Shaping an antibody interface against MepB

A loop tryptophan is the landmark of this site on MepB, a protein from Bacillota, and both chains of the starting antibody Fv gather around its broad ring. Every structure and effect described here is a prediction, with no binding measurement behind it.

The target sequence, which may be a single domain of the protein: MDDKNFIRYIGDYRVHDSSIETILQNEDIIQVYLISNENEKIIVTFIDVKSMKSNRPEGMILYSISEMKEQPPFRKFIFVNWDEDNDASLEIIAKDCIFNN

The starting antibody: VH: EVQLQESGPSLVKPSQTLSLTCSVTGDSITSGPWSWIRKFPGNKLEYMGYIGYRGKARYHPSLKSRISITRDTSKNQYYLQLNSVTTEDTATYYCARTNSPYWGQGTSVTVSS VL: DIVLTQSPATLSVTPGDSVSLSCRASQSVSNFLHWYQQKSHESPRLLIKYASVLVSGIPSRFSGSGSGTDFTLSINSVETEDFGMYFCQQIFKKIGTFGGGTKLEIK

Co-folded model of the target and the binder:
Amino acid sequence: MDDKNFIRYIGDYRVHDSSIETILQNEDIIQVYLISNENEKIIVTFIDVKSMKSNRPEGMILYSISEMKEQPPFRKFIFVNWDEDNDASLEIIAKDCIFNN
Amino acid sequence: EVQLQESGPSLVKPSQTLSLTCSVTGDSITSGPWSWIRKFPGNKLEYMGYIGYRGKARYHPSLKSRISITRDTSKNQYYLQLNSVTTEDTATYYCARTNSPYWGQGTSVTVSS
Amino acid sequence: DIVLTQSPATLSVTPGDSVSLSCRASQSVSNFLHWYQQKSHESPRLLIKYASVLVSGIPSRFSGSGSGTDFTLSINSVETEDFGMYFCQQIFKKIGTFGGGTKLEIK
């Protein structure tokens, strides 16, 4: 948790307690597929991706997705792991983020 | 439907350890984080802590030195231990699925000599 | 630590009145704020999740608004069953703390 660089949590309430099902990348677009705690599918699409840093992200249970300060035009997104002792992680730097069902 | 039920003693003497059990039905204890919350006389709520998806517990800083939350997945139960109790620990204790509508009925605990 | 300050401490109303209860956070909690009702001898009942999402089965006379630091629970036309305690809880952090509560009582 980096309070000084934190901007906001993104997405709606269904992100809380969701899990990462799969991550698909096509060129500079990344789609992160989430499954909510009520078994709803949520797709988070990142556009003009500059980087993705991950460590075993599939199966990670989310507390939230944090937007952190980043040099414009890019935005930094951290998928916040519910389990503090688990080193699973996912960080994406991209120009935009879109939620779909 | 998820159901939770607290159990344990209603009277505990000062300096002893308060031990409570939450029995969970309708879902596996491993499917979510589970909390302990208490309500003091005077209608104040205190979040005590939770046990997470993998069995690691986290606690309110004010209780960290004397609280323990554990679970037994084979019994589908989780537990509260509160050491060195005083009369200030007199409260109704609730178990709940963290950040959800599912709460137990609560159990009243009095700390008195 | 995130402190939630609820006001007023007590609100006396006549059934049929519309009321607003305030919860203010010492720092931004985004929309990670829940509202609970607790009647005597009952468990807390979740009314509103994430500042504004009405929980299934809760009467539509309840609504929530706000984000960041200032939050409001509104009850349109209070019914006799609505009297009791109301608490806000921040879940912005994993150790989710509660406000001090507002007592809604009959005038």
């Amino acid at each position: 948790m980096d309070d000084k660089n934190f901007i906001r949590y993104i997405g709606d309430y269904r992100v809380h307690d969701s899990s990462i099902e799969t991550i698909l990348q096509n060129e500079d677009i990344i789609q992160v597929y989430l499954i909510s705690n009520e078994n709803e599918k949520i797709i988070v699409t990142f556009i003009d991706v500059k980087s993705m840093k991950s460590n075993r992200p599939e199966g990670m249970i989310l507390y939230s997705i944090s937007e952190m300060k980043e040099q414009p035009p890019f935005r930094k997104f951290i998928f916040v792991n519910w389990d503090e002792d688990n080193d699973a992680s996912l960080e994406i730097i991209a120009k935009d983020c879109i939620f779909n069902n | 439907e998820v159901q939770l039920q607290e159990s344990g003693p209603s009277l505990v003497k000062p300096s002893q350890t308060l031990s409570l059990t939450c029995s969970v039905t309708g879902d596996s204890i491993t499917s979510g984080p589970w909390s302990w919350i208490r309500k003091f006389p005077g209608n104040k709520l205190e979040y005590m802590g939770y046990i997470g998806y993998r069995g690691k517990a986290r606690y309110h800083p004010s209780l960290k030195s004397r609280i323990s939350i554990t679970r037994d997945t084979s019994k589908n139960q989780y537990y509260l231990q509160l050491n060195s109790v005083t009369t200030e620990d007199t409260a109704t204790y609730y178990c709940a699925r963290t950040n959800s509508p599912y709460w137990g009925q609560g159990t009243s605990v009095t700390v008195s000599s | 630590d995130i402190v939630l300050t609820q006001s007023p401490a007590t609100l006396s109303v006549t059934p049929g009145d519309s009321v607003s209860l305030s919860c203010r956070a010492s720092q931004s909690v985004s929309n990670f704020l829940h509202w609970y009702q607790q009647k005597s001898h009952e468990s807390p009942r979740l009314l509103i999740k994430y500042a504004s999402v009405l929980v299934s089965g809760i009467p539509s006379r309840f609504s929530g608004s706000g984000s960041g630091t200032d939050f409001t629970l509104s009850i349109n036309s209070v019914e006799t069953e609505d009297f009791g305690m109301y608490f806000c809880q921040q879940i912005f952090k994993k150790i989710g703390t509660f406000g001090g509560g507002t007592k809604l009582e009959i005038k």

Antibody residues carry the prefix H: for the heavy chain or L: for the light chain, and target residues carry none. Numbering runs sequentially along each chain and follows no antibody convention.

The tryptophan, Trp82, lies just before an acidic run of Asp83, Glu84 and Asp85, which mostly faces the heavy chain. The light chain meets a more aromatic surface that includes Phe6, Tyr9, Tyr13, His16 and Tyr63. Each variant carries one mutation and is compared with the parent sequence, meaning the best design so far.

Variant 1. The mutation is L:lysine 94 to serine, in CDR-L3. The lysine lies against Tyr63, Trp82 and Glu84, hydrogen-bonds to the backbone of Asn81 and Trp82, and forms a salt bridge with Glu84. Predicted binding is weaker, and the lysine stays. Serine keeps only the Tyr63 contact, although L:Ser30 now meets Tyr9. A short, neutral side chain probably cannot replace the reach and charge of lysine.

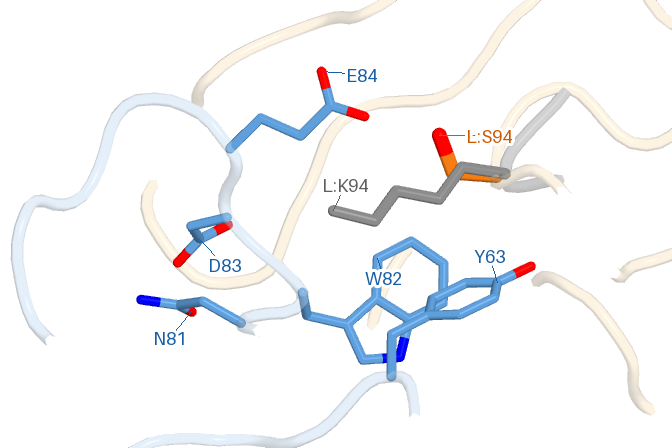
L:lysine 94 (gray) to serine (orange), with target residues Tyr63, Asn81, Trp82, Asp83 and Glu84 in blue. Dashes in these pictures mark polar contacts in a single prediction; the text goes by what most predictions agree on, which may be fewer bonds.

Variant 2. In the same loop, L:phenylalanine 92 to leucine replaces a residue that touches Phe6 and Tyr9 and makes a backbone hydrogen bond to Tyr9. The modelled interface deteriorates. Leucine still meets Tyr9 but loses Phe6 and the hydrogen bond, while L:Ser30 again settles against Tyr9. Hydrophobicity alone appears insufficient beside these target rings.

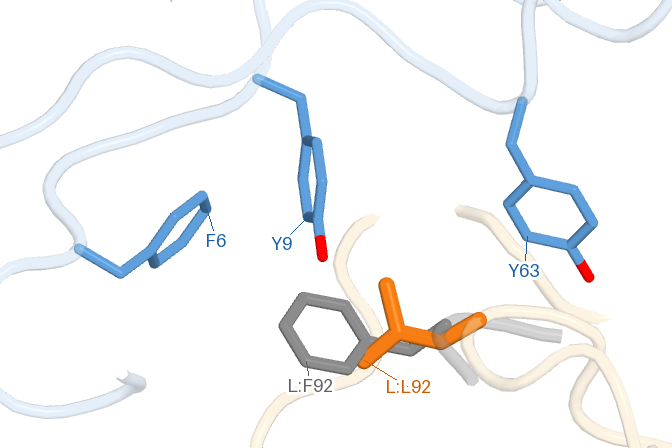
L:phenylalanine 92 to leucine, beside target Phe6, Tyr9 and Tyr63.

Variant 3. The mutation H:tyrosine 53 to asparagine alters a CDR-H2 residue that rests on Ile61 and Trp82. The result is a large predicted loss. Asparagine only grazes Ile61 and Asp83, and is probably too small and polar to cover the nonpolar surface that tyrosine occupies.

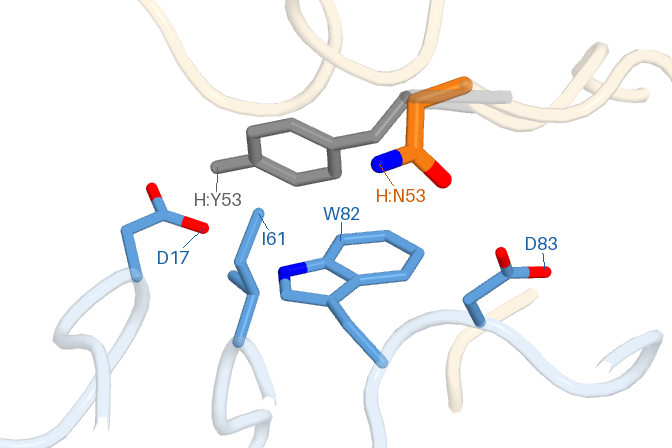
H:tyrosine 53 to asparagine, with target Asp17, Ile61, Trp82 and Asp83.

Variant 4. In CDR-L1, L:serine 30 to glutamate lengthens a side chain that just brushes Tyr9. Predicted affinity rises, and this variant becomes the parent sequence. Glutamate lies along Arg8 and Tyr9 and hydrogen-bonds to the Tyr9 backbone. Its added reach is the likely benefit; the positive charge of Arg8 may also suit it, though no salt bridge appears.

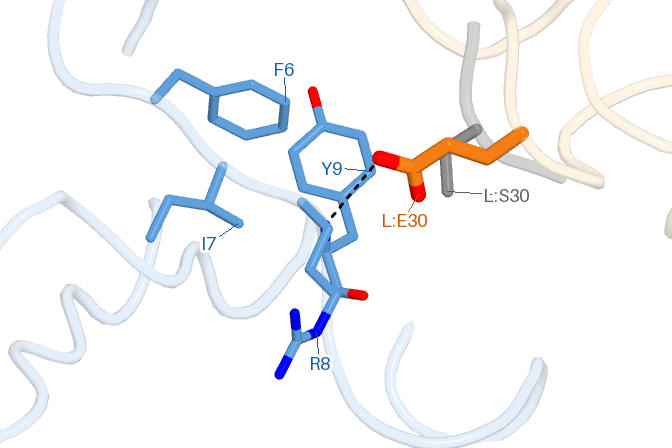
L:serine 30 to glutamate, near target Phe6, Ile7, Arg8 and Tyr9.

Variant 5. The mutation L:phenylalanine 92 to isoleucine puts a branched side chain in place of the ring touching Phe6 and Tyr9. This is a much poorer predicted binder. Isoleucine retains only the Tyr9 packing, and L:Glu30 loses its Arg8 contact and its hydrogen bond, suggesting that the disturbance spreads between loops. A new salt bridge from H:Arg58 to Asp85 does not compensate.

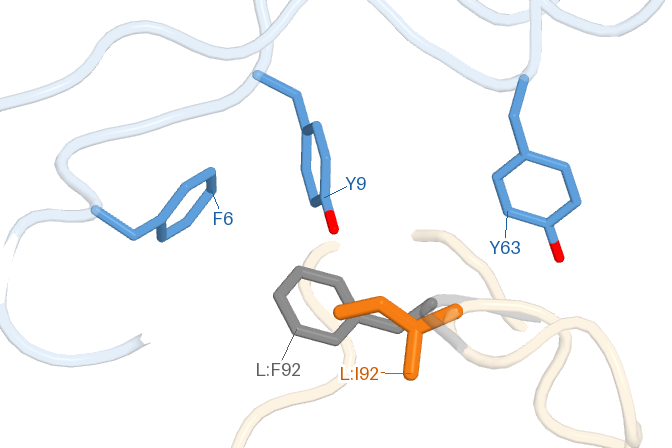
L:phenylalanine 92 to isoleucine, with target Phe6, Tyr9 and Tyr63.

Variant 6. With L:phenylalanine 92 to tryptophan, the ring facing Phe6 and Tyr9 grows larger. Predicted affinity falls sharply. Tryptophan touches both residues, and H:Lys56 gains a salt bridge with Asp85, but the backbone hydrogen bond from position 92 to Tyr9 disappears. Leucine and isoleucine lose it too, so phenylalanine may have the shape that lets packing and bonding coexist.

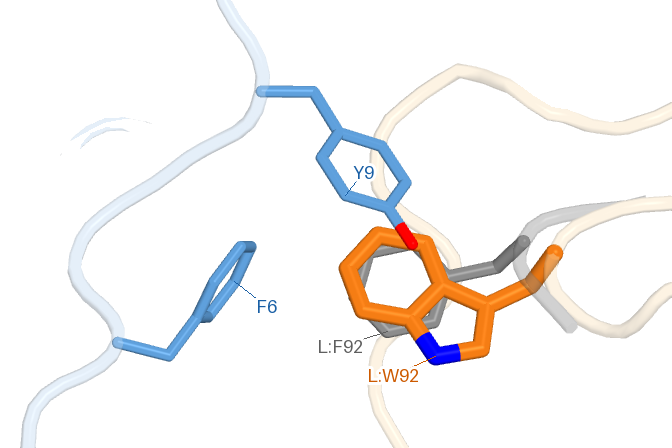
L:phenylalanine 92 to tryptophan, beside target Phe6 and Tyr9.

Variant 7. In CDR-H2, H:lysine 56 to serine shortens a side chain lying against Asp85. The modelled interface improves, and the serine joins L:Glu30 in the parent sequence. It keeps the Asp85 contact and hydrogen-bonds to Asp83 and Asp85. Meanwhile H:Arg58 gains a salt bridge with Asp85, and H:Arg54 loses one with Asp83. Removing a flexible lysine that forms no salt bridge in the previous parent may help this crowded, basic loop settle.

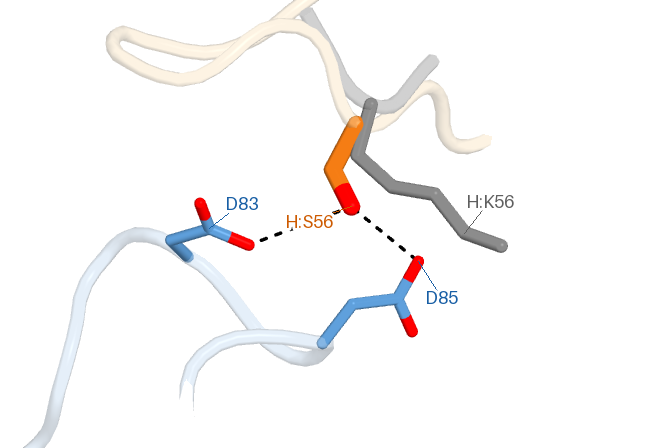
H:lysine 56 to serine, with target Asp83 and Asp85.

Variant 8. The mutation H:arginine 54 to histidine changes a CDR-H2 residue now touching Asp83 and Asn86. Predicted binding is about the same, and the arginine is retained. Histidine preserves both contacts and hydrogen-bonds to Asp83 through its side chain and backbone. A full positive charge therefore seems dispensable here.

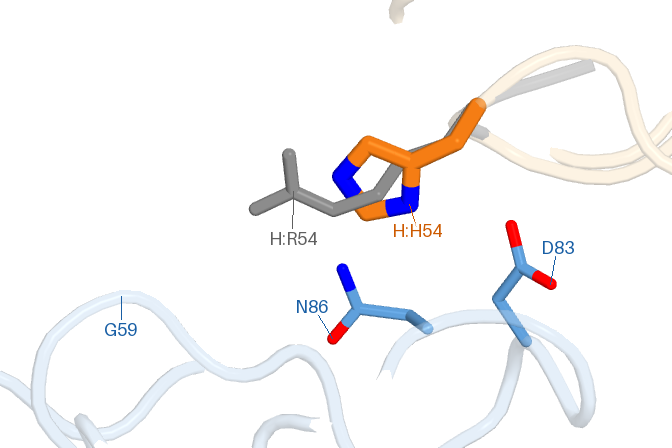
H:arginine 54 to histidine, near target Gly59, Asp83 and Asn86.

Variant 9. In CDR-L2, L:tyrosine 50 to leucine replaces a ring that meets Tyr13 and His16. Predicted binding is much weaker. Leucine reaches only Tyr13. Elsewhere, the hydrogen bonds from H:Asn99 to His16 and H:Tyr53 to Asp17 vanish, as does the H:Arg58 bridge to Asp85. Although L:Ile91 now touches His16 and L:Lys49 pairs with Glu38, these contacts apparently cannot substitute for the ring.

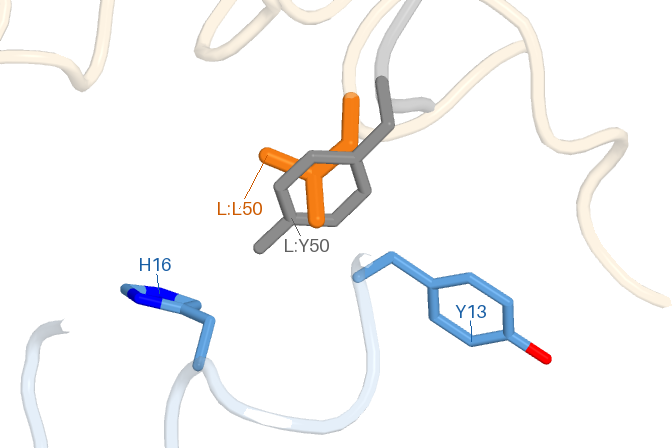
L:tyrosine 50 to leucine, beside target Tyr13 and His16.

Variant 10. The mutation L:phenylalanine 92 to isoleucine recurs, now alongside H:Ser56, at the ring contacting Phe6 and Tyr9. The predicted loss is again large. Isoleucine gives up Phe6 and the backbone hydrogen bond, L:Glu30 loses the same contacts as before, and H:Ser56 releases Asp83. The repetition suggests that isoleucine here interferes with the placement of L:Glu30.

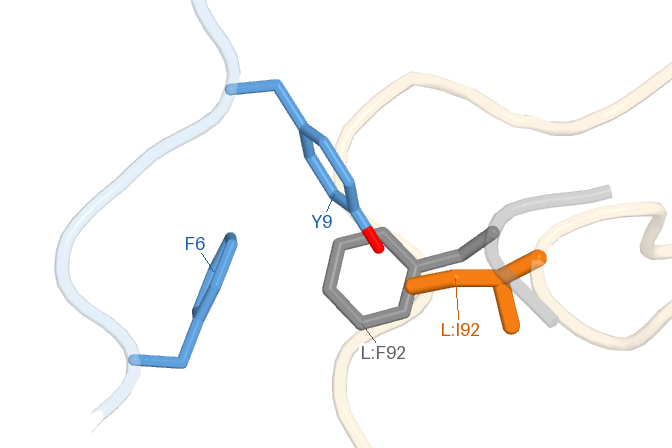
L:phenylalanine 92 to isoleucine, with target Phe6 and Tyr9.

Variant 11. With L:tyrosine 50 to arginine, a long cation replaces the ring against Tyr13 and His16. Predicted affinity falls. Arginine touches Tyr13 alone, and the hydrogen bonds from H:Tyr53 to Asp17 and H:Ser56 to Asp83 are lost. Like leucine, it misses His16, which points to the value of a ring spanning both target residues.

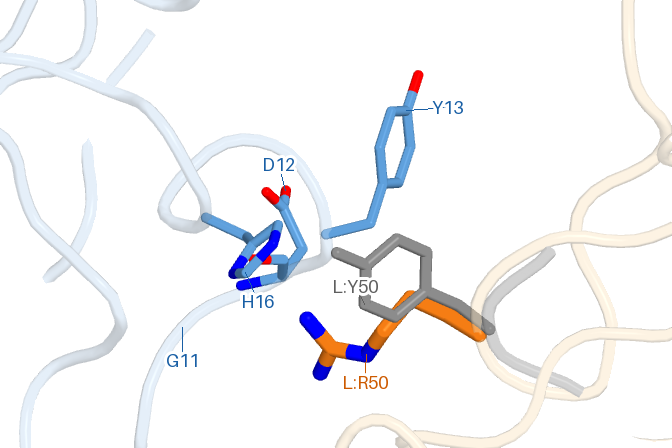
L:tyrosine 50 to arginine, near target Gly11, Asp12, Tyr13 and His16.

Variant 12. Also in CDR-L2, L:valine 53 to tyrosine enlarges a residue resting on Tyr13. Predicted affinity is essentially unchanged, so valine remains. Tyrosine makes the same contact, and a salt bridge appears between H:Arg97 and Asp17. The extra bulk seems to be accommodated without finding a new partner.

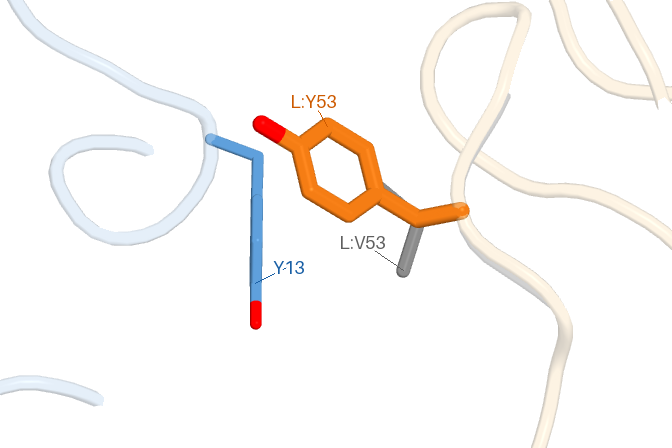
L:valine 53 to tyrosine, beside target Tyr13.

Variant 13. The mutation L:lysine 94 to leucine makes a nonpolar residue of one that touches Tyr63, bonds to the Asn81 and Trp82 backbone, and pairs with Glu84. The variant is a far poorer predicted binder. Its placement on the target is too uncertain for new contacts to be described. Loss of the charged amino group, shared with the serine variant, is a plausible cause.

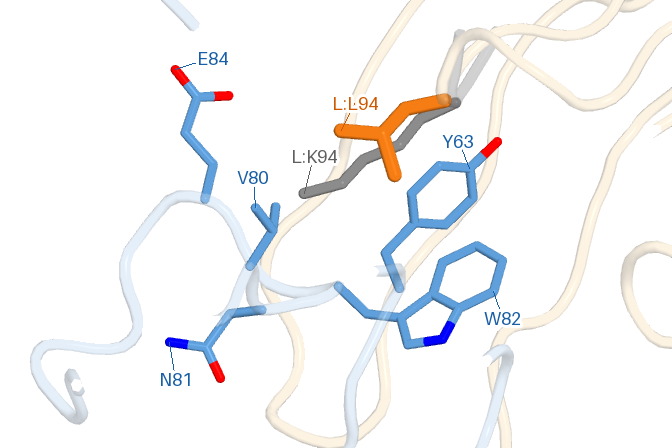
L:lysine 94 to leucine, with target Tyr63, Val80, Asn81, Trp82 and Glu84.

Variant 14. With H:arginine 54 to valine, a compact side chain replaces the one touching Asp83 and Asn86. The modelled interface deteriorates. Valine still contacts Asp83, and both it and H:Tyr53 gain backbone hydrogen bonds to that residue, but the Asn86 contact is gone. Since histidine keeps that contact at no predicted cost, reach or polarity may matter more than charge.

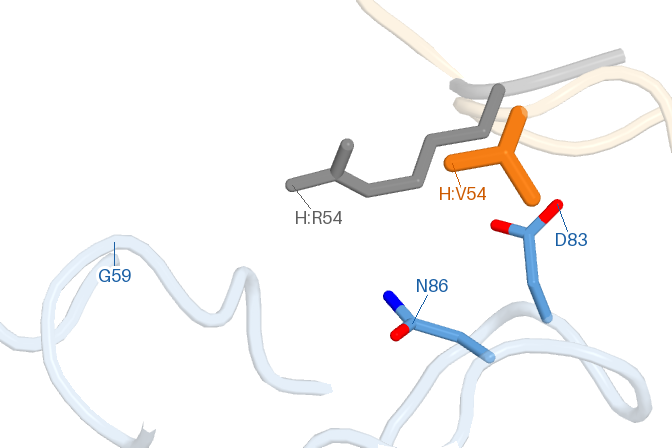
H:arginine 54 to valine, near target Gly59, Asp83 and Asn86.

Variant 15. The mutation H:tyrosine 53 to isoleucine replaces a residue that covers Ile61 and Trp82 and, in this parent sequence, hydrogen-bonds to Asp17. A predicted loss follows. Isoleucine keeps the nonpolar contacts but loses Asp17. It and H:Arg54 make backbone hydrogen bonds to Asp83, while H:Ser56 and H:Arg58 lose contacts with the acidic run. Branching near the backbone may shift the loop unfavorably.

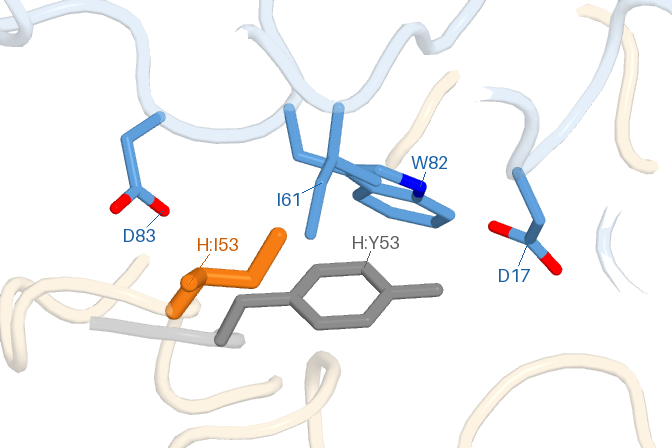
H:tyrosine 53 to isoleucine, with target Asp17, Ile61, Trp82 and Asp83.

Variant 16. With H:tyrosine 53 to arginine, a charge enters the position contacting Asp17, Ile61 and Trp82. Predicted binding holds roughly level, and tyrosine stays. Arginine lies against Ile61, Trp82 and Asp83 and forms salt bridges with Asp17 and Asp83. Its long side chain probably stands in for the ring, while the new bridges may be offset by contacts that H:Arg54, H:Ser56 and H:Arg58 lose with the acidic run.

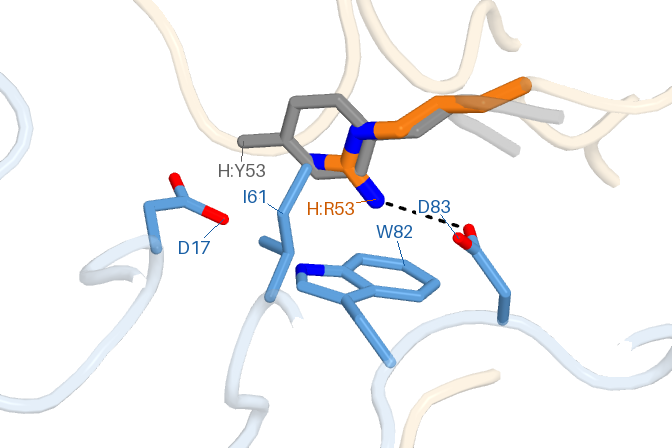
H:tyrosine 53 to arginine, among target Asp17, Ile61, Trp82 and Asp83.

Variant 17. The mutation L:tyrosine 50 to phenylalanine removes the hydroxyl from the ring against Tyr13 and His16. Predicted binding is stronger, and the mutation enters the parent sequence. Both ring contacts persist. In the other chain, H:Tyr50 gains a hydrogen bond to Glu84 and H:Arg54 regains its Asp83 salt bridge, while H:Tyr53 and H:Ser56 lose their bonds to Asp17 and Asp83, respectively. Shedding a hydroxyl with no target partner may make the ring cheaper to bury, though the contacts do not establish this.

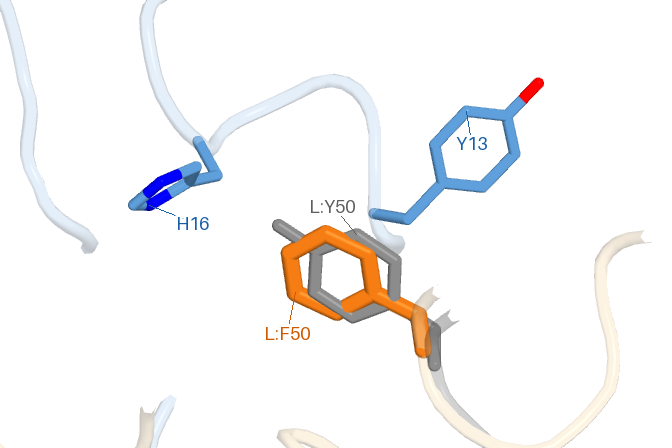
L:tyrosine 50 to phenylalanine, beside target Tyr13 and His16.

Variant 18. With H:serine 56 to tyrosine, a ring replaces a residue bonded to Asp85 through both backbone and side chain. There is no clear predicted gain or loss, and serine is kept. Tyrosine simply leans on Asp85, and H:Tyr50 loses its bond to Glu84. The earlier gain at position 56 may thus owe more to removing lysine than to serine's hydrogen bonds.

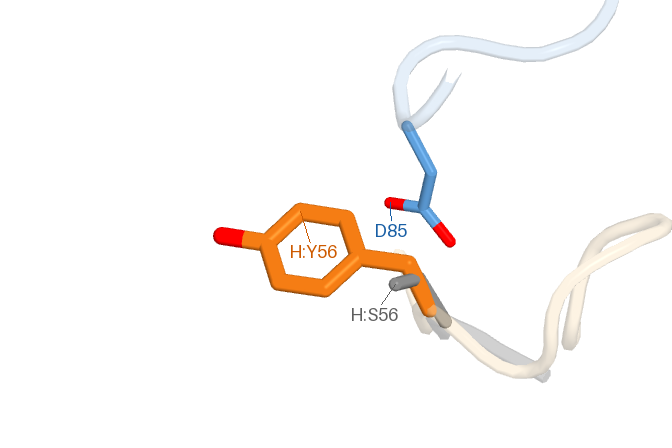
H:serine 56 to tyrosine, with target Asp85.

The best design combines L:serine 30 to glutamate, H:lysine 56 to serine and L:tyrosine 50 to phenylalanine. It is a far better predicted binder than the starting antibody, and its interface is modelled with confidence.

Its sequence is: VH: EVQLQESGPSLVKPSQTLSLTCSVTGDSITSGPWSWIRKFPGNKLEYMGYIGYRGSARYHPSLKSRISITRDTSKNQYYLQLNSVTTEDTATYYCARTNSPYWGQGTSVTVSS VL: DIVLTQSPATLSVTPGDSVSLSCRASQSVENFLHWYQQKSHESPRLLIKFASVLVSGIPSRFSGSGSGTDFTLSINSVETEDFGMYFCQQIFKKIGTFGGGTKLEIK

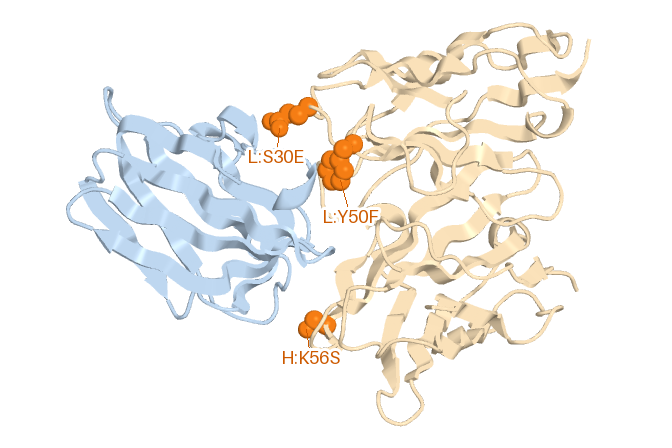
The whole final complex, with the target pale blue, the antibody pale orange and the side chains that differ from the start as orange spheres.

Against MepB, the predictions favor a binder that surrounds Trp82, here with H:Pro33, H:Tyr50, H:Tyr53, H:Thr98 and L:Lys94. Position H:53 does best with a large side chain, tyrosine or arginine, that also covers Ile61. At L:94, lysine links the target backbone to Glu84. Along the acidic run, the predictions prefer arginine or histidine at H:54 and serine or tyrosine over lysine at H:56, so positive charge is not automatically helpful.

On the aromatic surface, they favor phenylalanine at L:92 against Phe6 and Tyr9, phenylalanine at L:50 across Tyr13 and His16, and glutamate at L:30 reaching the Tyr9 backbone. Position L:53 accepts valine or tyrosine. The predictions argue against aliphatic residues or tryptophan at L:92, nonaromatic residues at L:50, shorter neutral residues at L:94, asparagine or isoleucine at H:53, and valine at H:54.